Student: Which surface of the target, NrdH-redoxin from Methanomicrobiales, does this antibody Fv cover?

The target sequence is: MSQIIIYTMENCPNCNKLKATLEGLDIEYEEKDLETKEAIIDLRVLGCFPQEAPVLRFGRICYESSKIFGEDGTVNHHVIHAISGKVV

The starting design is: VH: EVQLVESGGGLVQPGGSLRLSCAASGFTSSSYRTHWVRQAPGKGLEWVASILTQSDYTYYADSVKGRFTISADTSKNTAYLQMNSLRAEDTAVYYCARSAGNGGSKYTFIKYWGQGTLVTVSS VL: DIQMTQSPSSLSASVGDRVTITCRASQSIFNRLAWYQQKPGKAPKLLIYSAYKIQSGVPSRFSGSRSGTDFTLTISSLQPEDFATYYCQQYRIFLWTFGQGTKVEIK

Here is the predicted structure of the unmutated complex.
Amino acid sequence: MSQIIIYTMENCPNCNKLKATLEGLDIEYEEKDLETKEAIIDLRVLGCFPQEAPVLRFGRICYESSKIFGEDGTVNHHVIHAISGKVV
Amino acid sequence: EVQLVESGGGLVQPGGSLRLSCAASGFTSSSYRTHWVRQAPGKGLEWVASILTQSDYTYYADSVKGRFTISADTSKNTAYLQMNSLRAEDTAVYYCARSAGNGGSKYTFIKYWGQGTLVTVSS
Amino acid sequence: DIQMTQSPSSLSASVGDRVTITCRASQSIFNRLAWYQQKPGKAPKLLIYSAYKIQSGVPSRFSGSRSGTDFTLTISSLQPEDFATYYCQQYRIFLWTFGQGTKVEIK
Repeated sequence: MSQIIIYTMENCPNCNKLKATLEGLDIEYEEKDLETKEAIIDLRVLGCFPQEAPVLRFGRICYESSKIFGEDGTVNHHVIHAISGKVV
Repeated sequence: EVQLVESGGGLVQPGGSLRLSCAASGFTSSSYRTHWVRQAPGKGLEWVASILTQSDYTYYADSVKGRFTISADTSKNTAYLQMNSLRAEDTAVYYCARSAGNGGSKYTFIKYWGQGTLVTVSS
Repeated sequence: DIQMTQSPSSLSASVGDRVTITCRASQSIFNRLAWYQQKPGKAPKLLIYSAYKIQSGVPSRFSGSRSGTDFTLTISSLQPEDFATYYCQQYRIFLWTFGQGTKVEIK
């Protein structure tokens, strides 16, 4: 089963929104600090070069913030379905 | 083999200062969280302070904020707790601890504990 | 600050008994809850993390569960080596907090 990892920064409202969404749906995830060398290396190995936090990783798939959030500022239901199989 | 070794405990008068050290070996990541957790005689566990070494974010329990300073020297794989303005209620065994998980992990639990060093604050 | 209210503060049990210890968080911590075992004169030892995940090398008689903000550590059949003090700990938000502990004594 592929692991869900989110990469976050301090003072990041969208990071908090993503966490609240995942936790509200009872979706398990790991969290890494995007400001660390280990996190940047993880993402570079996947060909992911984020401009902002958060980043959601599902196995080898990288979702940058523009793909995580819709125009209304909520987490895209397609992303939730892809990582969990849950319908929002 | 992962190992944490505390040193620097002892007897000190109220108002005094003490510096605890935590030497770590067997860790492969430069991004980790080091914690100090204390236990007063016959009492429960109390978290004291934490540091993430790469970003130098630090966190302190309210009971020690302003008096204690956590720091790390990544070149020596050693963390420190500088304790100033010590009080009788600071008397405890002080454990050095490290979180489990990969480097860069944020919300982690404690997996690795040292054996503790006793600090006694008494007139 | 998040308060962790652990109950009971102590209990007496016999070898073979099923033992249940609970912690309640004062607000949501999701599954960011660990359980530790501590024997006299020793450092704590991790048993459970993420509310229900058993740490490597911990016997399968230990299990954890979550219902909202209520967390439970269960020992399905108490063994002589399980007489110890148990602590829960939230790691969702600094400032980190522990429950006050539950001492499990031989009856």

Tutor: It covers a largely acidic surface centered on the target's strand from Glu30 to Asp33. The heavy chain meets that strand, the target's Glu10 in a loop and its Glu38 in a helix. The light chain lies over the target's Glu23 and the loop from Asp26 to Tyr29. Numbering is sequential along each chain, with no antibody scheme. All structures and binding effects here are computed, not measured.

Student: The first candidate combines heavy Tyr107Asn and light Phe30Gly. How does it fare?

Tutor: It is expected to be a far weaker binder than the start. Heavy Tyr107 in CDR-H3 rests against target Glu31, and light Phe30 in CDR-L1 covers target Glu23, Glu28 and Tyr29. With both rings gone, no reliable binding arrangement emerges. Lost packing is a plausible cause, but the two effects cannot be separated.

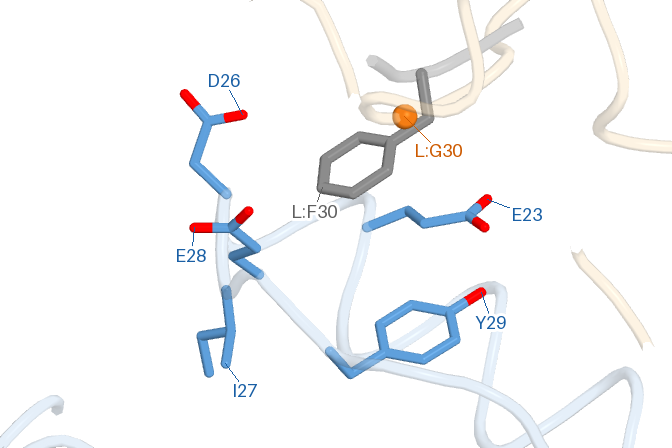
Light Phe30Gly is shown near target Glu23, Glu28 and Tyr29, with the old side chain gray, the new residue orange and the target's residues blue. The close-ups each come from a single predicted structure, whose polar contacts are dashed; the text goes by what most predictions agree on, which may be fewer bonds.

Student: What about heavy Tyr57Pro with light Phe30Ile?

Tutor: A far weaker binder is expected again. Heavy Tyr57 in CDR-H2 lies against target Glu10. Proline removes that aromatic ring and restricts the backbone, while isoleucine keeps light position 30 hydrophobic but gives up its flat face. Either could spoil the fit, though the new complex is too uncertain to tell.

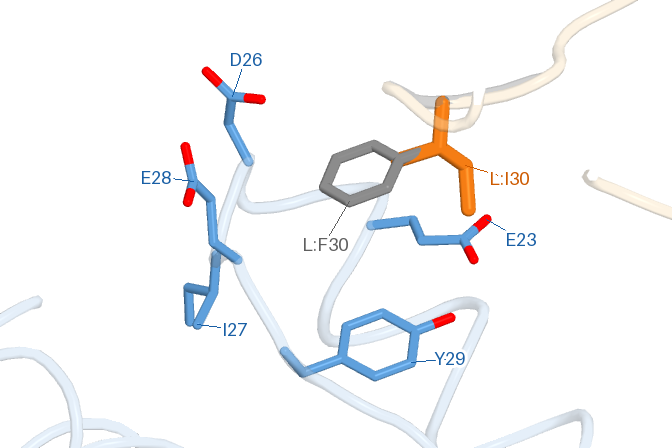
Light Phe30Ile is laid onto the earlier pose beside target Glu23, Glu28 and Tyr29.

Student: And heavy Ser105Asn together with heavy Tyr107Lys?

Tutor: Compared with the start, this is expected to be a much weaker binder. In CDR-H3, heavy Ser105 only grazes target Glu31 and Lys32. Asparagine needs more room there, and lysine replaces the ring against target Glu31 with a flexible positive chain. The candidate cannot be placed with confidence, so positive charge near an acidic surface is no guarantee.

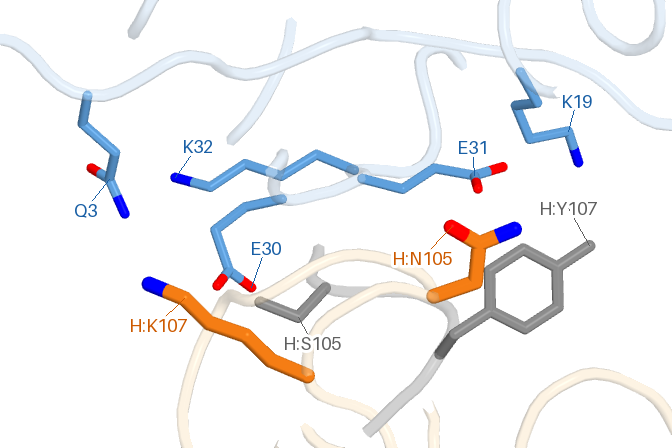
Heavy Ser105Asn and Tyr107Lys are overlaid on the earlier pose near target Glu30, Glu31 and Lys32.

Student: What comes of heavy Ser31Arg plus light Arg32Asn?

Tutor: The pair is expected to make a far weaker binder. Heavy Ser31 in CDR-H1 just brushes target Glu38, while light Arg32 in CDR-L1 hydrogen-bonds to the backbone of target Tyr29. The new arginine may be too bulky, or the asparagine too short to keep that bond. There is no dependable structure to decide between them.

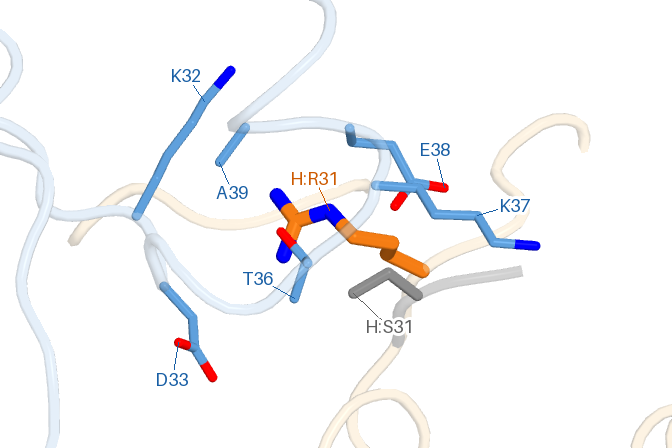
Heavy Ser31Arg is placed on the earlier pose near target Thr36, Lys37 and Glu38.

Student: How do heavy Gly104Asn and light Tyr52Phe do?

Tutor: They too give what is expected to be a much weaker binder, with no settled position on the target. Heavy Gly104 in CDR-H3 makes a backbone-to-backbone hydrogen bond with target Asp33, a close approach that a side chain could disturb. Light Tyr52 in CDR-L2 leans on target Glu28 and hydrogen-bonds to it, and phenylalanine lacks the hydroxyl for such a bond.

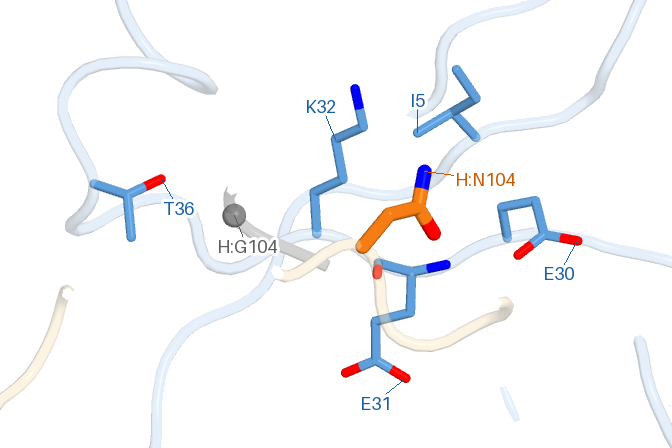
Heavy Gly104Asn is laid onto the earlier pose by target Glu30, Glu31 and Lys32.

Student: Suppose heavy Gly104Asn comes with light Asn31Lys instead?

Tutor: The expectation is still a far weaker binder, so the start remains the running best. Light Asn31 in CDR-L1 has only marginal contact with target Glu28, and where the lysine would sit is unresolved. Sharing heavy Gly104Asn with the previous candidate casts suspicion on that mutation, although neither candidate isolates it.

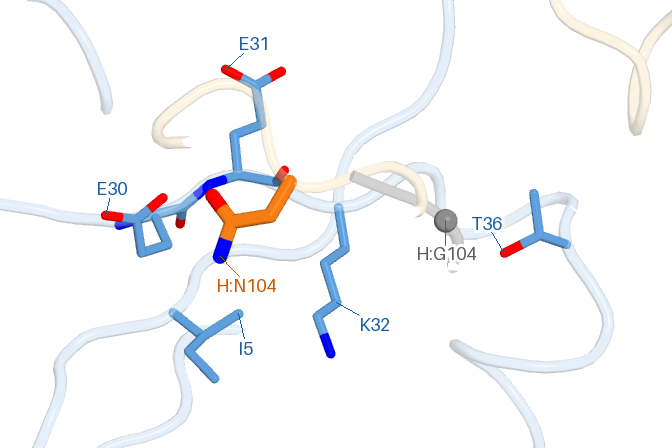
This candidate's heavy Gly104Asn is overlaid on the earlier pose near target Glu31, Lys32 and Thr36.

Student: What does heavy Tyr107Glu do alone?

Tutor: This candidate is expected to be a stronger binder, and it becomes the running best. The contacts do not explain it well: the ring against target Glu31 gives way to a negative charge near target Glu30, which would ordinarily repel it. Elsewhere, an unfavorable approach between light Arg92 and target Lys19 disappears, which might help.

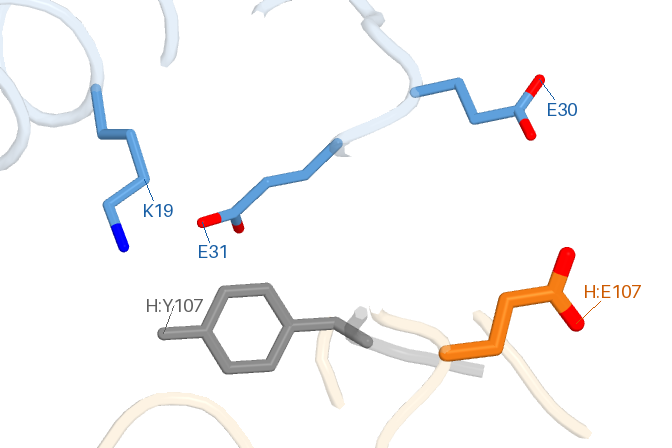
Heavy Tyr107Glu is shown with target Lys19, Glu30 and Glu31.

Student: With heavy Glu107 carried forward, what about heavy Gly103Ala?

Tutor: That is expected to be a far weaker binder than the running best. This CDR-H3 glycine only skims target Lys32, Glu38 and Asp42, yet an added methyl group leaves no trustworthy binding mode. Perhaps space is tight, or the loop needs backbone angles that favor glycine.

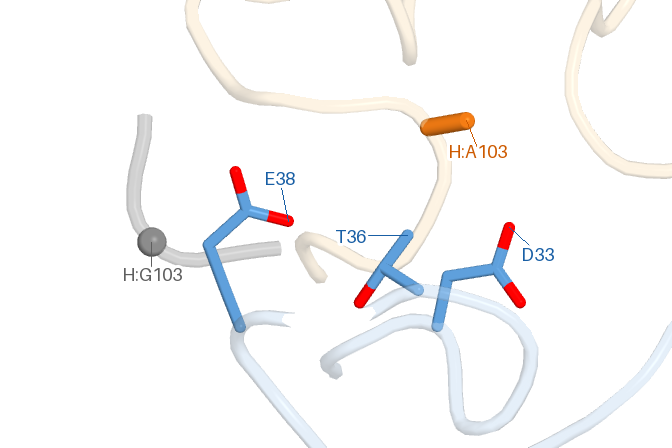
Heavy Gly103Ala is set onto the earlier pose near target Asp33, Thr36 and Glu38.

Student: And heavy Tyr57Trp?

Tutor: Here the expected result is a much weaker binder. The tyrosine sits against target Glu10, whereas the tryptophan version finds no convincing placement. Being aromatic is apparently not enough; the larger ring system may not fit.

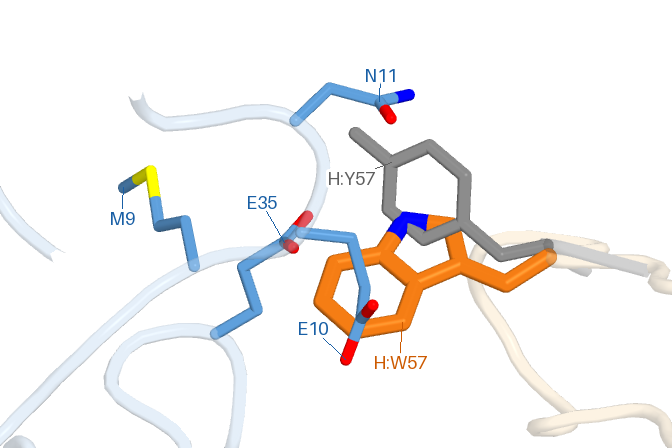
Heavy Tyr57Trp is overlaid on the earlier pose beside target Met9, Glu10, Asn11 and Glu35.

Student: What happens with heavy Ser55Arg?

Tutor: It is expected to be about as strong a binder as the running best, so it is not kept. The serine in CDR-H2 has no lasting target contact, while arginine lies along target Glu35 and forms a salt bridge with it. However, heavy Gln54 loses its packing against target Thr36, which may cancel the gain.

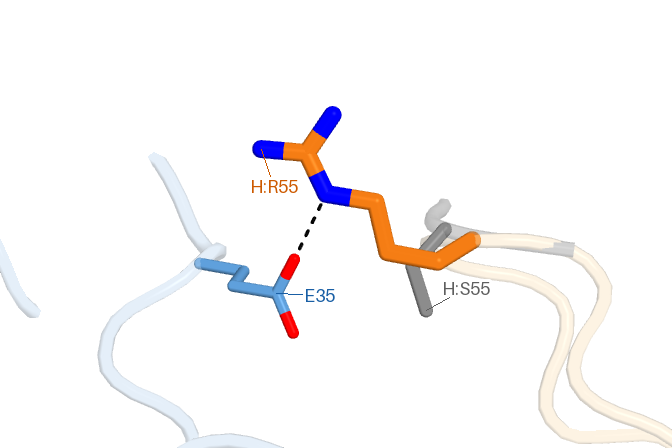
Heavy Ser55Arg is shown next to target Glu35.

Student: How does light Tyr52Phe fare by itself?

Tutor: A weaker binder is expected. The tyrosine hydrogen-bonds to target Glu28, and phenylalanine keeps no consistent contact with the target. That suggests the hydroxyl, a good partner for a carboxylate, is what makes this residue useful.

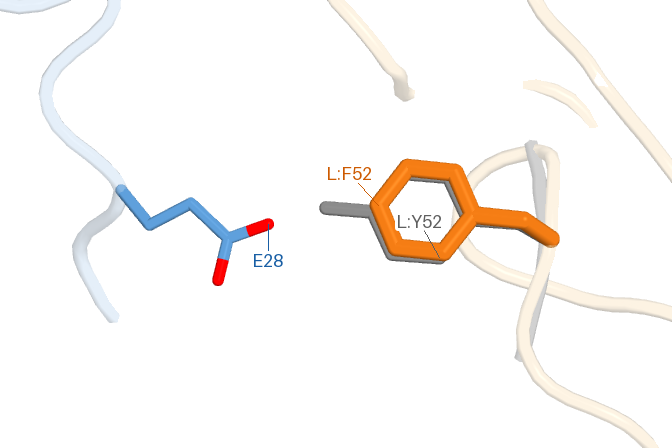
Light Tyr52Phe is shown beside target Glu28.

Student: What about heavy Leu52Thr?

Tutor: The candidate is expected to be a comparable binder, and the running best stands. This CDR-H2 leucine touches target Glu10, while the smaller threonine makes no regular contact. Light Phe30 also loses its packing against target Asp26. Neither contact seems to contribute much.

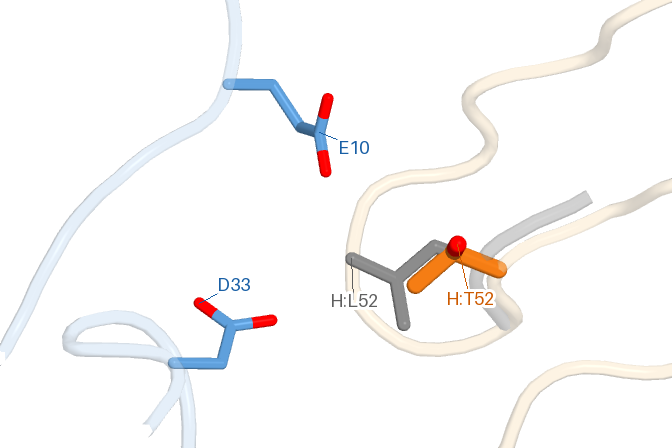
Heavy Leu52Thr appears with target Glu10 and Asp33.

Student: And heavy Arg33Ser?

Tutor: This mutation is expected to leave a far weaker binder. Heavy Arg33 in CDR-H1 forms a salt bridge with target Glu10. Serine has neither the charge nor the reach for that, and the complex becomes ill-defined, so the pairing probably helps anchor the antibody.

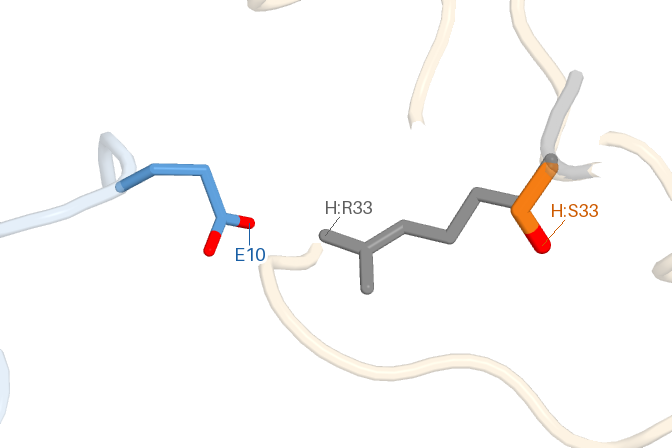
Heavy Arg33Ser is laid onto the earlier pose beside target Glu10.

Student: What if heavy Ser55Arg is combined with heavy Tyr59Lys?

Tutor: Together they are expected to make a stronger binder, and both join the running best. Heavy Arg55 now forms its salt bridge with target Asp33 while resting on target Glu35. Also in CDR-H2, heavy Tyr59 gives up a hydrogen bond to target Glu10, which the lysine scarcely reaches. Heavy Gln54 regains hydrogen bonds to target Glu38 and the backbone of target Lys37, and heavy Glu107 gains one to the backbone of target Glu31.

Since heavy Ser55Arg alone changes little, the lysine seems to matter, either by itself or in partnership with the arginine. Extra positive charge in this loop may suit the acidic patch.

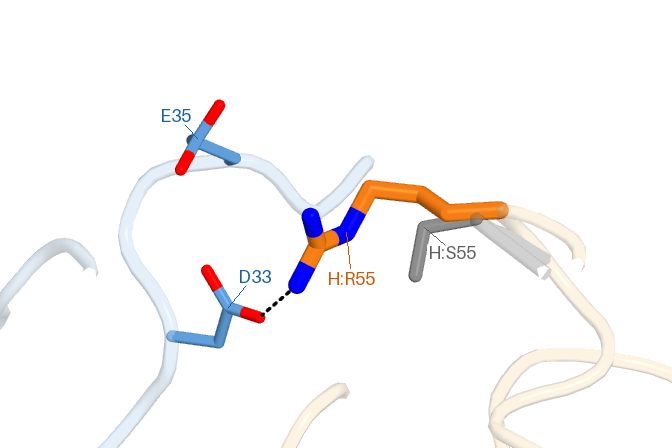
Heavy Ser55Arg is shown near target Asp33 and Glu35, with the old binder laid onto the new pose.

Student: On that background, what does heavy Ser105Gly do?

Tutor: It is expected to be a weaker binder, so the serine stays. Both residues make only glancing contact with target Glu31 and Lys32, but with glycine, heavy Glu107 loses its hydrogen bond to the backbone of target Glu31. The serine may help hold CDR-H3 in shape.

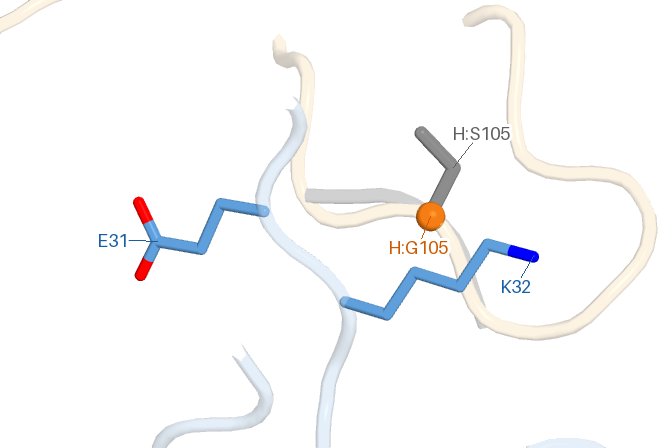
Heavy Ser105Gly is shown with target Glu31 and Lys32.

Student: Which design is best overall?

Tutor: The one carrying heavy Ser55Arg, Tyr59Lys and Tyr107Glu. It is expected to be a far stronger binder than the start, and its interface is predicted with confidence.

Its sequence is: VH: EVQLVESGGGLVQPGGSLRLSCAASGFTSSSYRTHWVRQAPGKGLEWVASILTQRDYTKYADSVKGRFTISADTSKNTAYLQMNSLRAEDTAVYYCARSAGNGGSKETFIKYWGQGTLVTVSS VL: DIQMTQSPSSLSASVGDRVTITCRASQSIFNRLAWYQQKPGKAPKLLIYSAYKIQSGVPSRFSGSRSGTDFTLTISSLQPEDFATYYCQQYRIFLWTFGQGTKVEIK

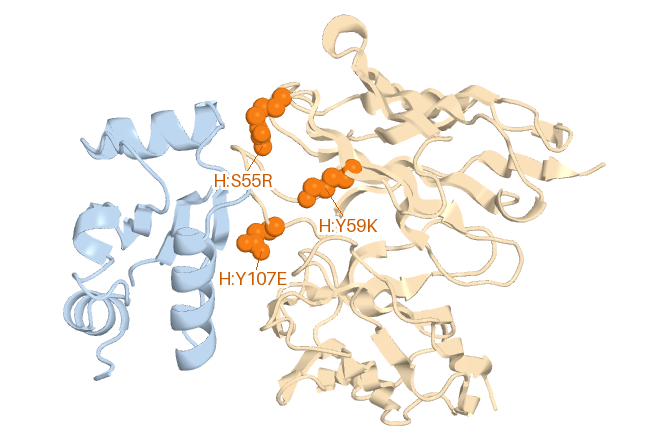
The whole final complex shows the target in pale blue and the binder in pale orange, with heavy Ser55Arg, Tyr59Lys and Tyr107Glu as orange spheres.

Student: So what does this target want from a binder?

Tutor: The predictions favor a CDR-H3 that pairs with the target's strand, backbone to backbone, through heavy Gly104 and Lys106. That lysine, which no candidate changes, also forms salt bridges with target Glu10 and Glu31 and a hydrogen bond with target Thr8. Around it, they favor heavy Gly103, Ser105 and Glu107.

Near target Glu10, they favor the positive charge of heavy Arg33 and the ring of heavy Tyr57. Heavy Arg55 and Lys59 are favored as a pair, with polar heavy Gln54 reaching target Lys37 and Glu38.

On the light chain, the best model keeps aromatic Phe30 against the target's loop, Arg32 at the backbone of target Tyr29, and Arg66 and Arg92 paired with target Asp26 and Glu23 respectively, although light Arg92 again lies near target Lys19. The hydroxyl of light Tyr52 looks worth keeping, even though its bond is not among the final model's contacts.

The predictions argue against enlarging those CDR-H3 glycines, putting tryptophan at heavy position 57, or removing the charge at heavy position 33. They also warn against choosing by charge alone, since even this acidic surface favors a well-placed glutamate.